# Designing a minibinder against a Nocardia RelE/ParE toxin

The target is a type II toxin-antitoxin system RelE/ParE family toxin from Nocardia.

Target sequence: MRLEFAKAELRSLWESEAFRINGLAPETVTAFRRKVQLLEAASSEMELRNFRSLNLEKLKGDRQGQYSIRLTRKWRLILQFETDDIGRTVLILELCDYH

Starting binder: SRLRRRRRRLRRRLKRLKRQYKDLQEWLQDNDDDDGNDSKILKRLIKYLKARIKELEAELEEVEEELERERQ

Co-folded model of the target and the binder:
């Protein structure tokens, strides 16, 4: 699927090996890169649902229509899926911690 | 020049794909479910990336040969 990023900071983290976000541990950066690559390479949402360690989860309430995937014990990535004339796009919205 | 810009883009792309290939190999190695869906998907992606890297290496070789010919 095509990747889009709602925040320039997340795009920079994906595109640059040297880029760092303050307070983000190396293991979380590794998980981000692994799982964003999987999102790019996946042919469908069904393939992502079958990837058990991704923990793809549909969100409710104020985030209805959004999804999360687990990066680490403390961090999730919030997603949205869109379909247009070119195909399917995954929009990477934000990185959330568990507090 | 156009060829030098293309060489730079190909090198950057190759560096990124090689990092991604390494990351997927490590993920597959860390994955406990060797015959599960996760492992099957990772193996497919690794195979795809390996083929893509070979294609880009061949393109880069062609660009480097063209640049060498321009110097003569």
């Amino acid at each position: 699927m095509r990747l889009e990023f709602a925040k320039a900071e997340l795009r920079s983290l994906w595109e640059s090996e040297a880029f760092r976000i303050n307070g983000l541990a190396p293991e979380t950066v590794t998980a981000f890169r692994r799982k964003v690559q999987l999102l790019e390479a996946a042919s469908s949402e069904m393939e992502l649902r079958n990837f058990r360690s991704l923990n793809l989860e549909k969100l409710k309430g104020d985030r209805q229509g959004q999804y999360s995937i687990r990066l680490t014990r403390k961090w999730r990535l919030i997603l949205q899926f869109e379909t247009d004339d070119i195909g399917r796009t995954v929009l990477i919205l934000e990185l959330c911690d568990y507090h | 020049s156009r060829l030098r810009r293309r060489r730079r883009r190909l090198r950057r792309r190759l560096k990124r794909l090689k990092r991604q290939y390494k990351d997927l190999q490590e993920w597959l190695q860390d994955n406990d479910d060797d015959d599960g869906n996760d492992s099957k998907i990772l193996k497919r992606l690794i195979k795809y990336l390996k083929a893509r890297i070979k294609e880009l290496e061949a393109e880069l070789e062609e660009v480097e040969e063209e640049l060498e010919r321009e110097r003569q």

All structures and changes in binding here are computed, and none is confirmed by experiment.

## Step 1

Problem: In the binder's first helix, Leu24 rests against target Gln37, and Glu26 grazes target Arg34. Could glycine in place of Leu24, with asparagine in place of Glu26, cost the binder some grip?

Solution: Yes, the predicted grip loosens greatly, and no reliable binding arrangement emerges. Glycine removes a packing side chain and may also destabilize the helix.

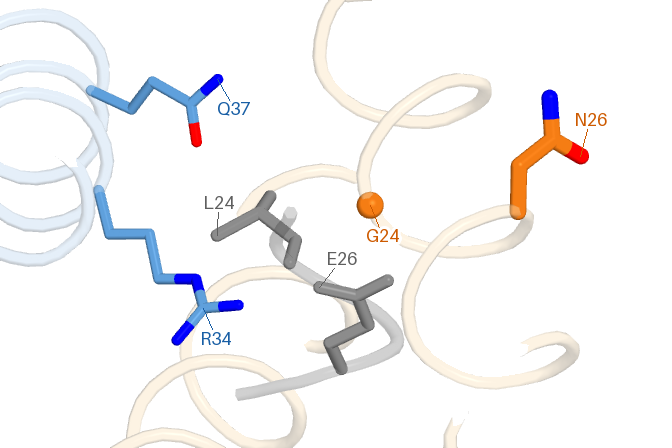
Positions 24 and 26 mutated near target Arg34 and Gln37, with old side chains gray, new ones orange and target residues blue. Each close-up shows one of several predicted models, with close polar atoms joined by dashes; the description keeps to bonds found in a majority of the models.

## Step 2

Problem: In the binder's second helix, Asp38 hydrogen-bonds to target Arg52 and Ser53, and both it and Ile41 touch target Phe51. With asparagine in place of Asp38 and lysine in place of Ile41, does the binder gain or lose affinity?

Solution: It loses much of its predicted affinity, and its placement becomes uncertain. Asparagine may accept backbone hydrogen bonds less well, while lysine brings charge to a hydrophobic patch.

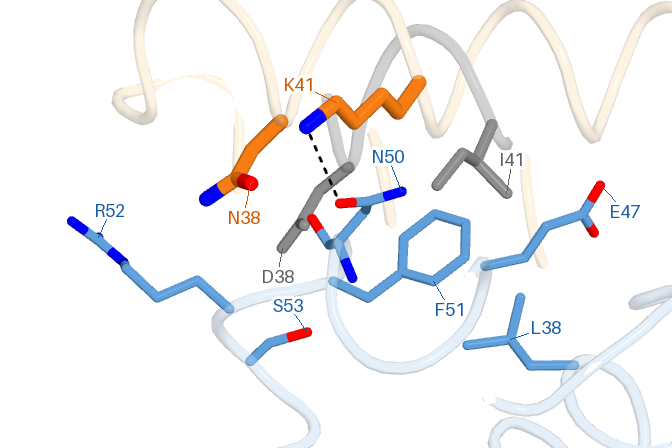
Asn38 and Lys41 with target Phe51, Arg52 and Ser53.

## Step 3

Problem: Binder Arg19 forms a salt bridge with Glu17 in a target loop. What would you expect from isoleucine in place of both Arg19 and the hydrogen-bonding Asp38?

Solution: Weaker predicted binding, with no dependable fit. Isoleucine's side chain can make neither polar interaction, so either mutation could be responsible.

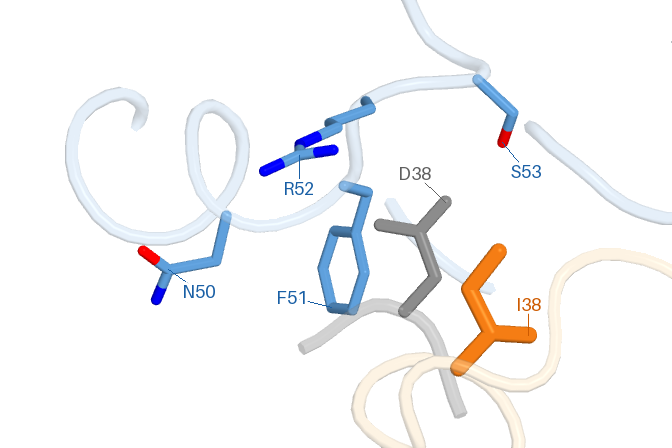
Isoleucine at binder position 38, with target Asn50 through Ser53.

## Step 4

Problem: Binder Asp30 pairs with target Arg34, and binder Arg44 with target Glu47. Is tryptophan in place of Asp30, with serine in place of Arg44, an upgrade?

Solution: No, a predicted downgrade, with no convincing complex. Giving up two salt bridges at once probably costs more than these neutral side chains return.

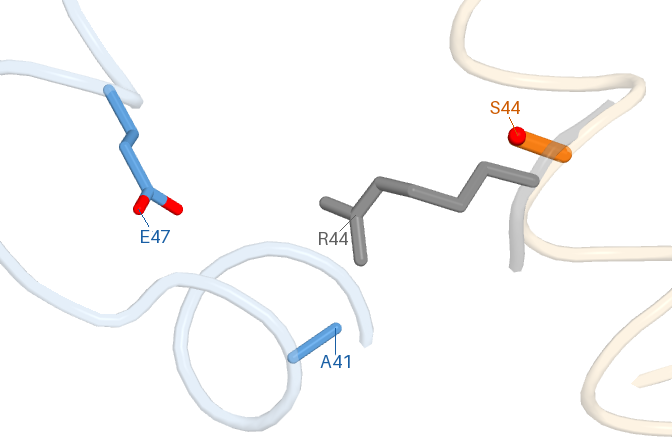
Serine at binder position 44, with target Ala41 and Glu47.

## Step 5

Problem: Take methionine in place of Ile41, which touches target Phe51, and tyrosine in place of Arg44, the partner of target Glu47. Is this a stronger binder than the running best, or a weaker one?

Solution: A weaker one by prediction, again without a trustworthy placement. Tyrosine lacks the charge, and flexible methionine may pack less firmly. The starting binder remains the running best.

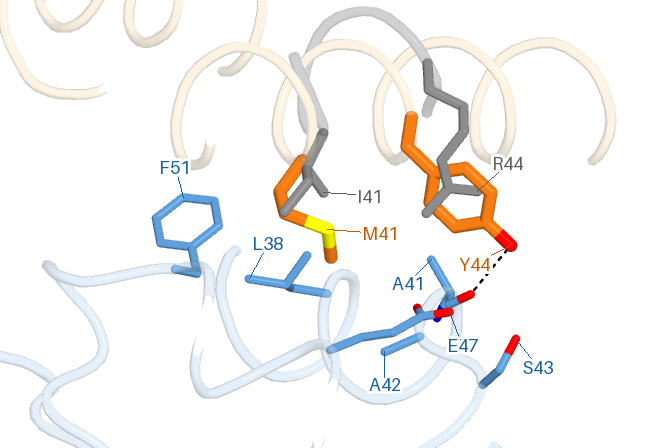
Met41 and Tyr44 with target Leu38, Glu47 and Phe51.

## Step 6

Problem: Binder Gln20 leans on target Gln37, while binder Asn37 only brushes target Asn50. Could phenylalanine in place of Gln20, with glutamate in place of Asn37, loosen the grip?

Solution: No, the predicted grip tightens, and both mutations are kept. Phe20 covers target Gln37 and Leu38, and Glu37 settles against target Asn50. The binder shifts, its Arg16 gaining hydrogen bonds to target Trp14 and Gln37. Extra hydrophobic burial may help, although the two mutations cannot be separated.

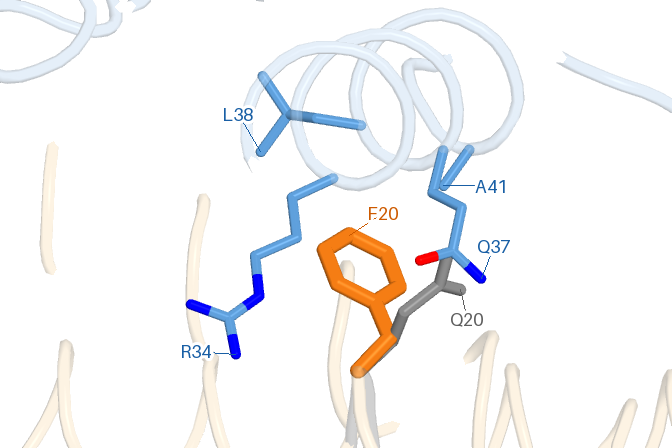
Phenylalanine at binder position 20 near target Gln37 and Leu38, with the old binder overlaid on the new pose.

## Step 7

Problem: Binder Leu42 touches target Phe51, and Arg44 now bonds to the backbone of target Ala41 as well as to Glu47. With valine in place of Leu42 and phenylalanine in place of Arg44, is affinity gained or lost?

Solution: Predicted affinity falls. The binder shifts and Val42 has no lasting contact. Phe44 lies against target Leu38, Ala41, Glu47 and Phe51, but here that packing apparently fails to repay the lost polar bonds.

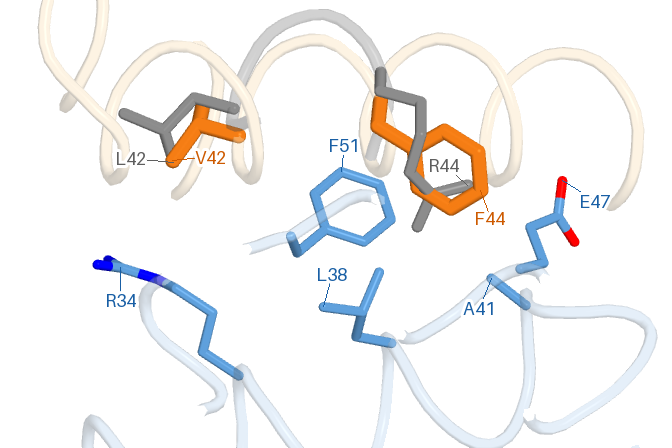
Phe44 and Val42 near target Leu38, Glu47 and Phe51, with the old binder superimposed on the new pose.

## Step 8

Problem: Leu42 meets target Phe51, and binder Leu45 meets target Ala41. What should valine in place of Leu42, with isoleucine in place of Leu45, do to binding?

Solution: They are predicted to strengthen it, and both are carried forward. Each keeps its partner, while binder Trp27 actually loses contacts, so the contacts do not explain the gain. Val42 also appears in step 7, which suggests that its company matters.

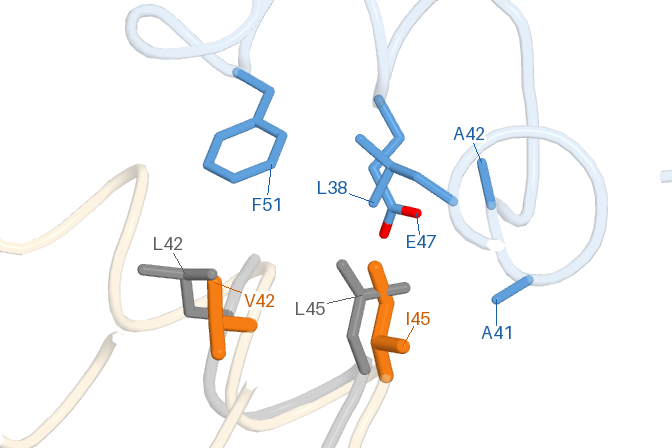
Ile45 and Val42 with target Ala41 and Phe51.

## Step 9

Problem: Asp38 still holds target Arg52 and Ser53, and Arg44 holds target Ala41 and Glu47. Is glutamate in place of Asp38, with phenylalanine in place of Arg44, an upgrade?

Solution: No, a large predicted downgrade. The binder docks differently, with Glu38 pairing with target Arg34 and Phe44 against target Asn50 and Phe51. Keeping the negative charge does not preserve the original hydrogen bonds, perhaps because reach matters too.

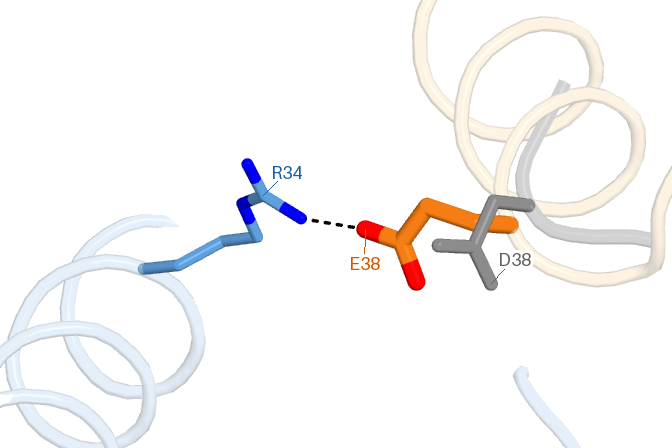
Glutamate at binder position 38 and target Arg34, with the old binder overlaid on the new pose.

## Step 10

Problem: Binder Tyr48 rests on target Ala41, which Arg44 also holds along with Glu47. Does phenylalanine in place of both Arg44 and Tyr48 give a stronger binder than the running best, or a weaker one?

Solution: Neither; it is predicted to bind about equally, and the running best stays. In a shifted position, Phe44 spreads across target Leu38, Ala41, Ala42, Glu47 and Phe51, while Phe48 touches target Glu40 and Ala41. Broad packing may offset the missing salt bridge in this combination.

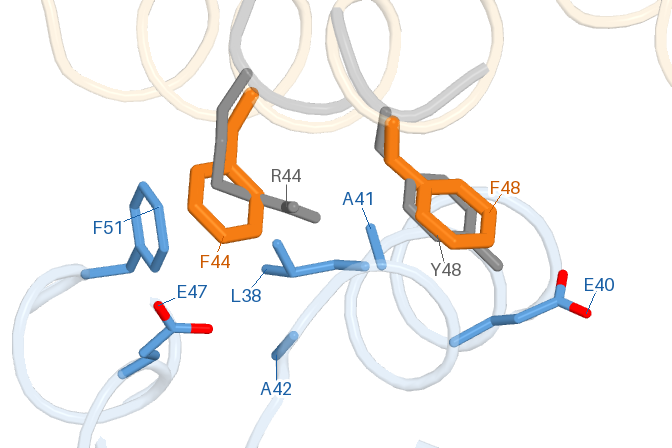
Phe44 and Phe48 near target Glu40, Ala41 and Phe51, with the old binder laid over the new pose.

## Step 11

Problem: Binder Arg13 pairs with target Glu40, and Phe20 covers target Gln37 and Leu38. Could lysine in place of Arg13, with valine in place of Phe20, cost some grip?

Solution: Yes, the modelled grip loosens. Lys13 finds no regular partner, and Val20 touches target Arg34 and Gln37 but misses Leu38. Binder Arg19 also comes near the like-charged target Arg34. Both shorter side chains may lack the necessary reach.

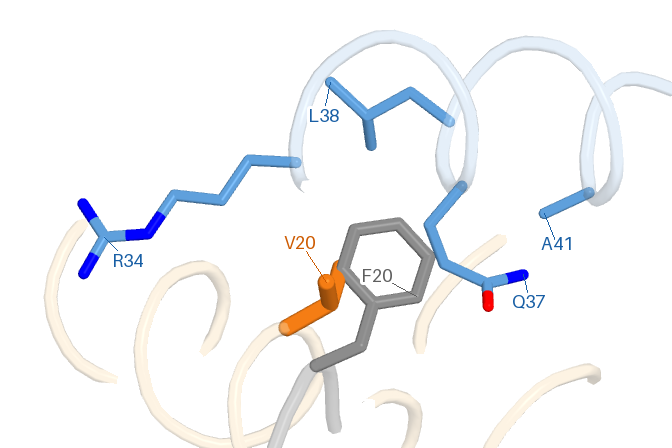
Valine at binder position 20, with target Arg34, Gln37 and Leu38.

## Step 12

Problem: Arg19 and Arg44 form salt bridges with target Glu17 and Glu47, respectively. With alanine in place of Arg19 and lysine in place of Arg44, does affinity rise or fall?

Solution: Predicted affinity falls steeply, and the binder cannot be placed reliably. Alanine removes one bridge, and lysine, though positive, may not hold a glutamate and a backbone oxygen together as arginine can.

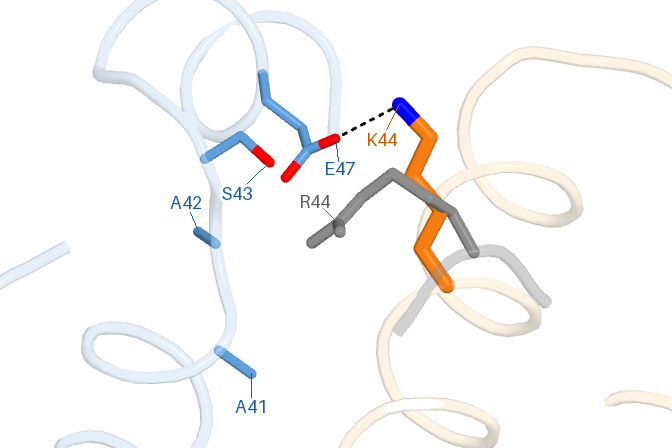
Lysine at binder position 44, with target Ala41 and Glu47.

## Step 13

Problem: Binder Arg16 hydrogen-bonds to target Trp14 and Gln37, and Asp38 to target Arg52 and Ser53. What would you expect from tyrosine in place of Arg16 and valine in place of Asp38?

Solution: Much weaker predicted binding. Tyr16 merely skims target Glu17, Arg33 and Gln37, and Val38 touches only target Asn50. Every replacement of Asp38 so far accompanies a loss, suggesting that its hydrogen bonds matter, though it is never changed alone.

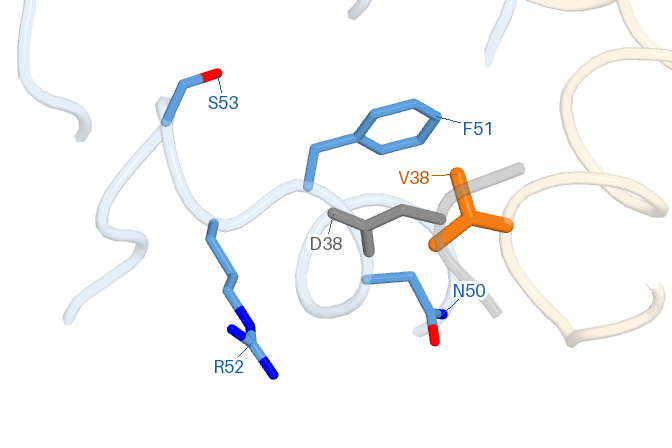
Valine at binder position 38, with target Asn50 through Ser53.

## Step 14

Problem: In the running best, neither Leu24 nor Lys40 touches the target consistently. Is asparagine in place of Leu24, with arginine in place of Lys40, an upgrade?

Solution: Yes, a predicted upgrade, and both mutations are retained. Asn24 hydrogen-bonds to target Gln37, while Arg40 bonds to the backbone of target Asn50 and lies against Phe51. The binder shifts, with Arg16 leaving target Trp14 and Phe20 reaching it. Engaging two idle positions plausibly explains the gain.

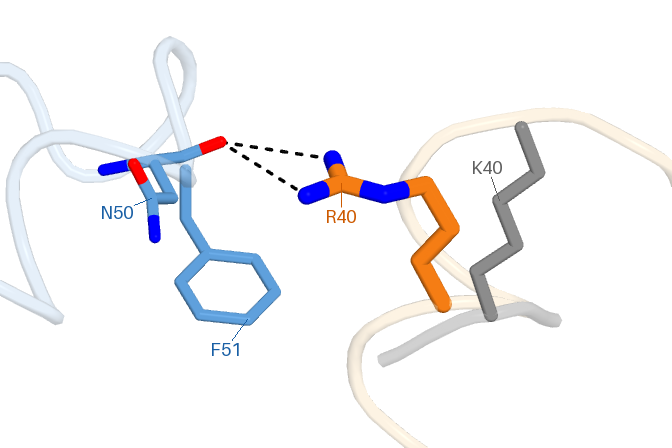
Arginine at binder position 40 near target Asn50 and Phe51, with the old binder superimposed on the new pose.

## Step 15

Problem: Ile41 now sits against target Leu38 and Phe51, and Tyr48 against target Glu40 and Ala41. Does methionine in place of Ile41, with phenylalanine in place of Tyr48, make a stronger binder or a weaker one?

Solution: A far weaker one, as modelled. Met41 trades target Leu38 for Lys35, Phe48 moves toward target Glu47 and Phe51, and the shifted binder loses Arg13's salt bridge. Met41 also accompanies a loss in step 5, whereas Phe48 is tolerated in step 10, so methionine is the likelier cause.

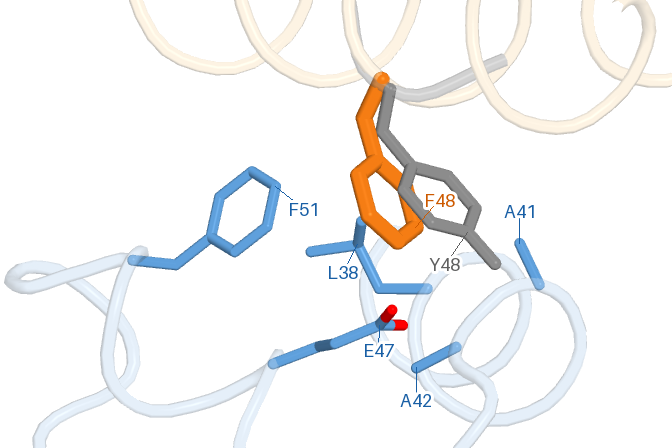
Phenylalanine at binder position 48 near target Ala41, Glu47 and Phe51, with the old binder overlaid on the new pose.

## Step 16

Problem: Phe20 rests on target Trp14 and Gln37, and Asn24 hydrogen-bonds to that same glutamine. Could isoleucine in place of Phe20, with glutamate in place of Asn24, loosen the grip?

Solution: Yes, the predicted grip loosens sharply, leaving no credible binding arrangement. As with valine in step 11, a smaller branched side chain may not replace the ring, and glutamate may disturb the hydrogen bond.

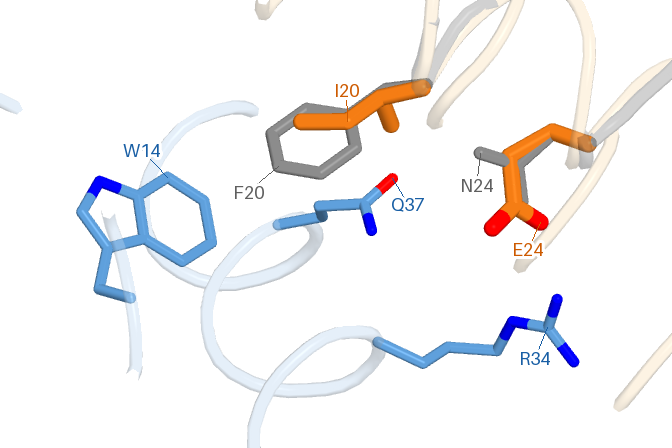
Ile20 and Glu24 near target Trp14, Arg34 and Gln37, with the variant laid onto the earlier design's pose.

## What the target wants

The best design comes from step 14 and carries Phe20, Asn24, Glu37, Arg40, Val42 and Ile45. It is predicted to bind far better than the starting binder, with a confidently modelled interface.

Final binder: SRLRRRRRRLRRRLKRLKRFYKDNQEWLQDNDDDDGEDSRIVKRIIKYLKARIKELEAELEEVEEELERERQ

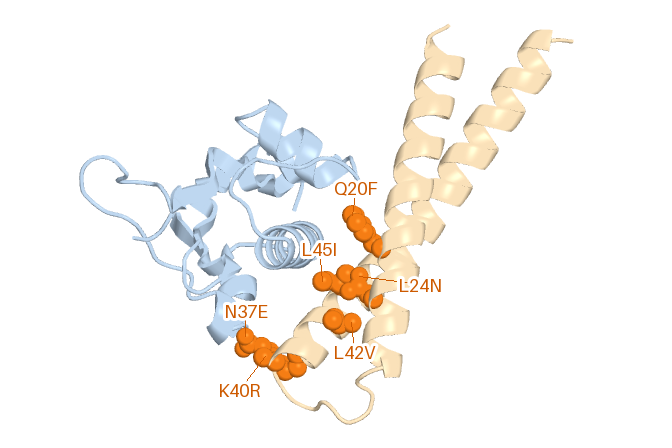
The final complex, with the target pale blue, the binder pale orange and side chains that differ from the start as orange spheres.

On the binder's first helix, the predictions favor an aromatic ring at position 20 against target Trp14 and Gln37, and a neutral hydrogen-bonding side chain at 24. Arginines at 13, 16 and 19 meet target Glu40, Glu15 and Glu17, respectively, while Trp27 rests on target Arg34.

On the second helix, they favor branched hydrophobic residues: Ile41 on target Leu38 and Phe51, Val42 on target Arg34, and Ile45 on target Gln37 and Leu38. Tyr48 covers target Glu40 and Ala41. Arginines at 40 and 44 combine packing on target Phe51 with hydrogen bonds to the target's backbone, and Arg44 adds a salt bridge to target Glu47. A carboxylate suits target Arg52 and Ser53, a role that passes from Asp38 to Glu37 in the final model.

Because every step changes two residues, these preferences are inferences. The predictions discourage shrinking Phe20, placing glycine or glutamate at 24, placing lysine or methionine at 41, and replacing Asp38 or Arg44, whose substitutes at best break even.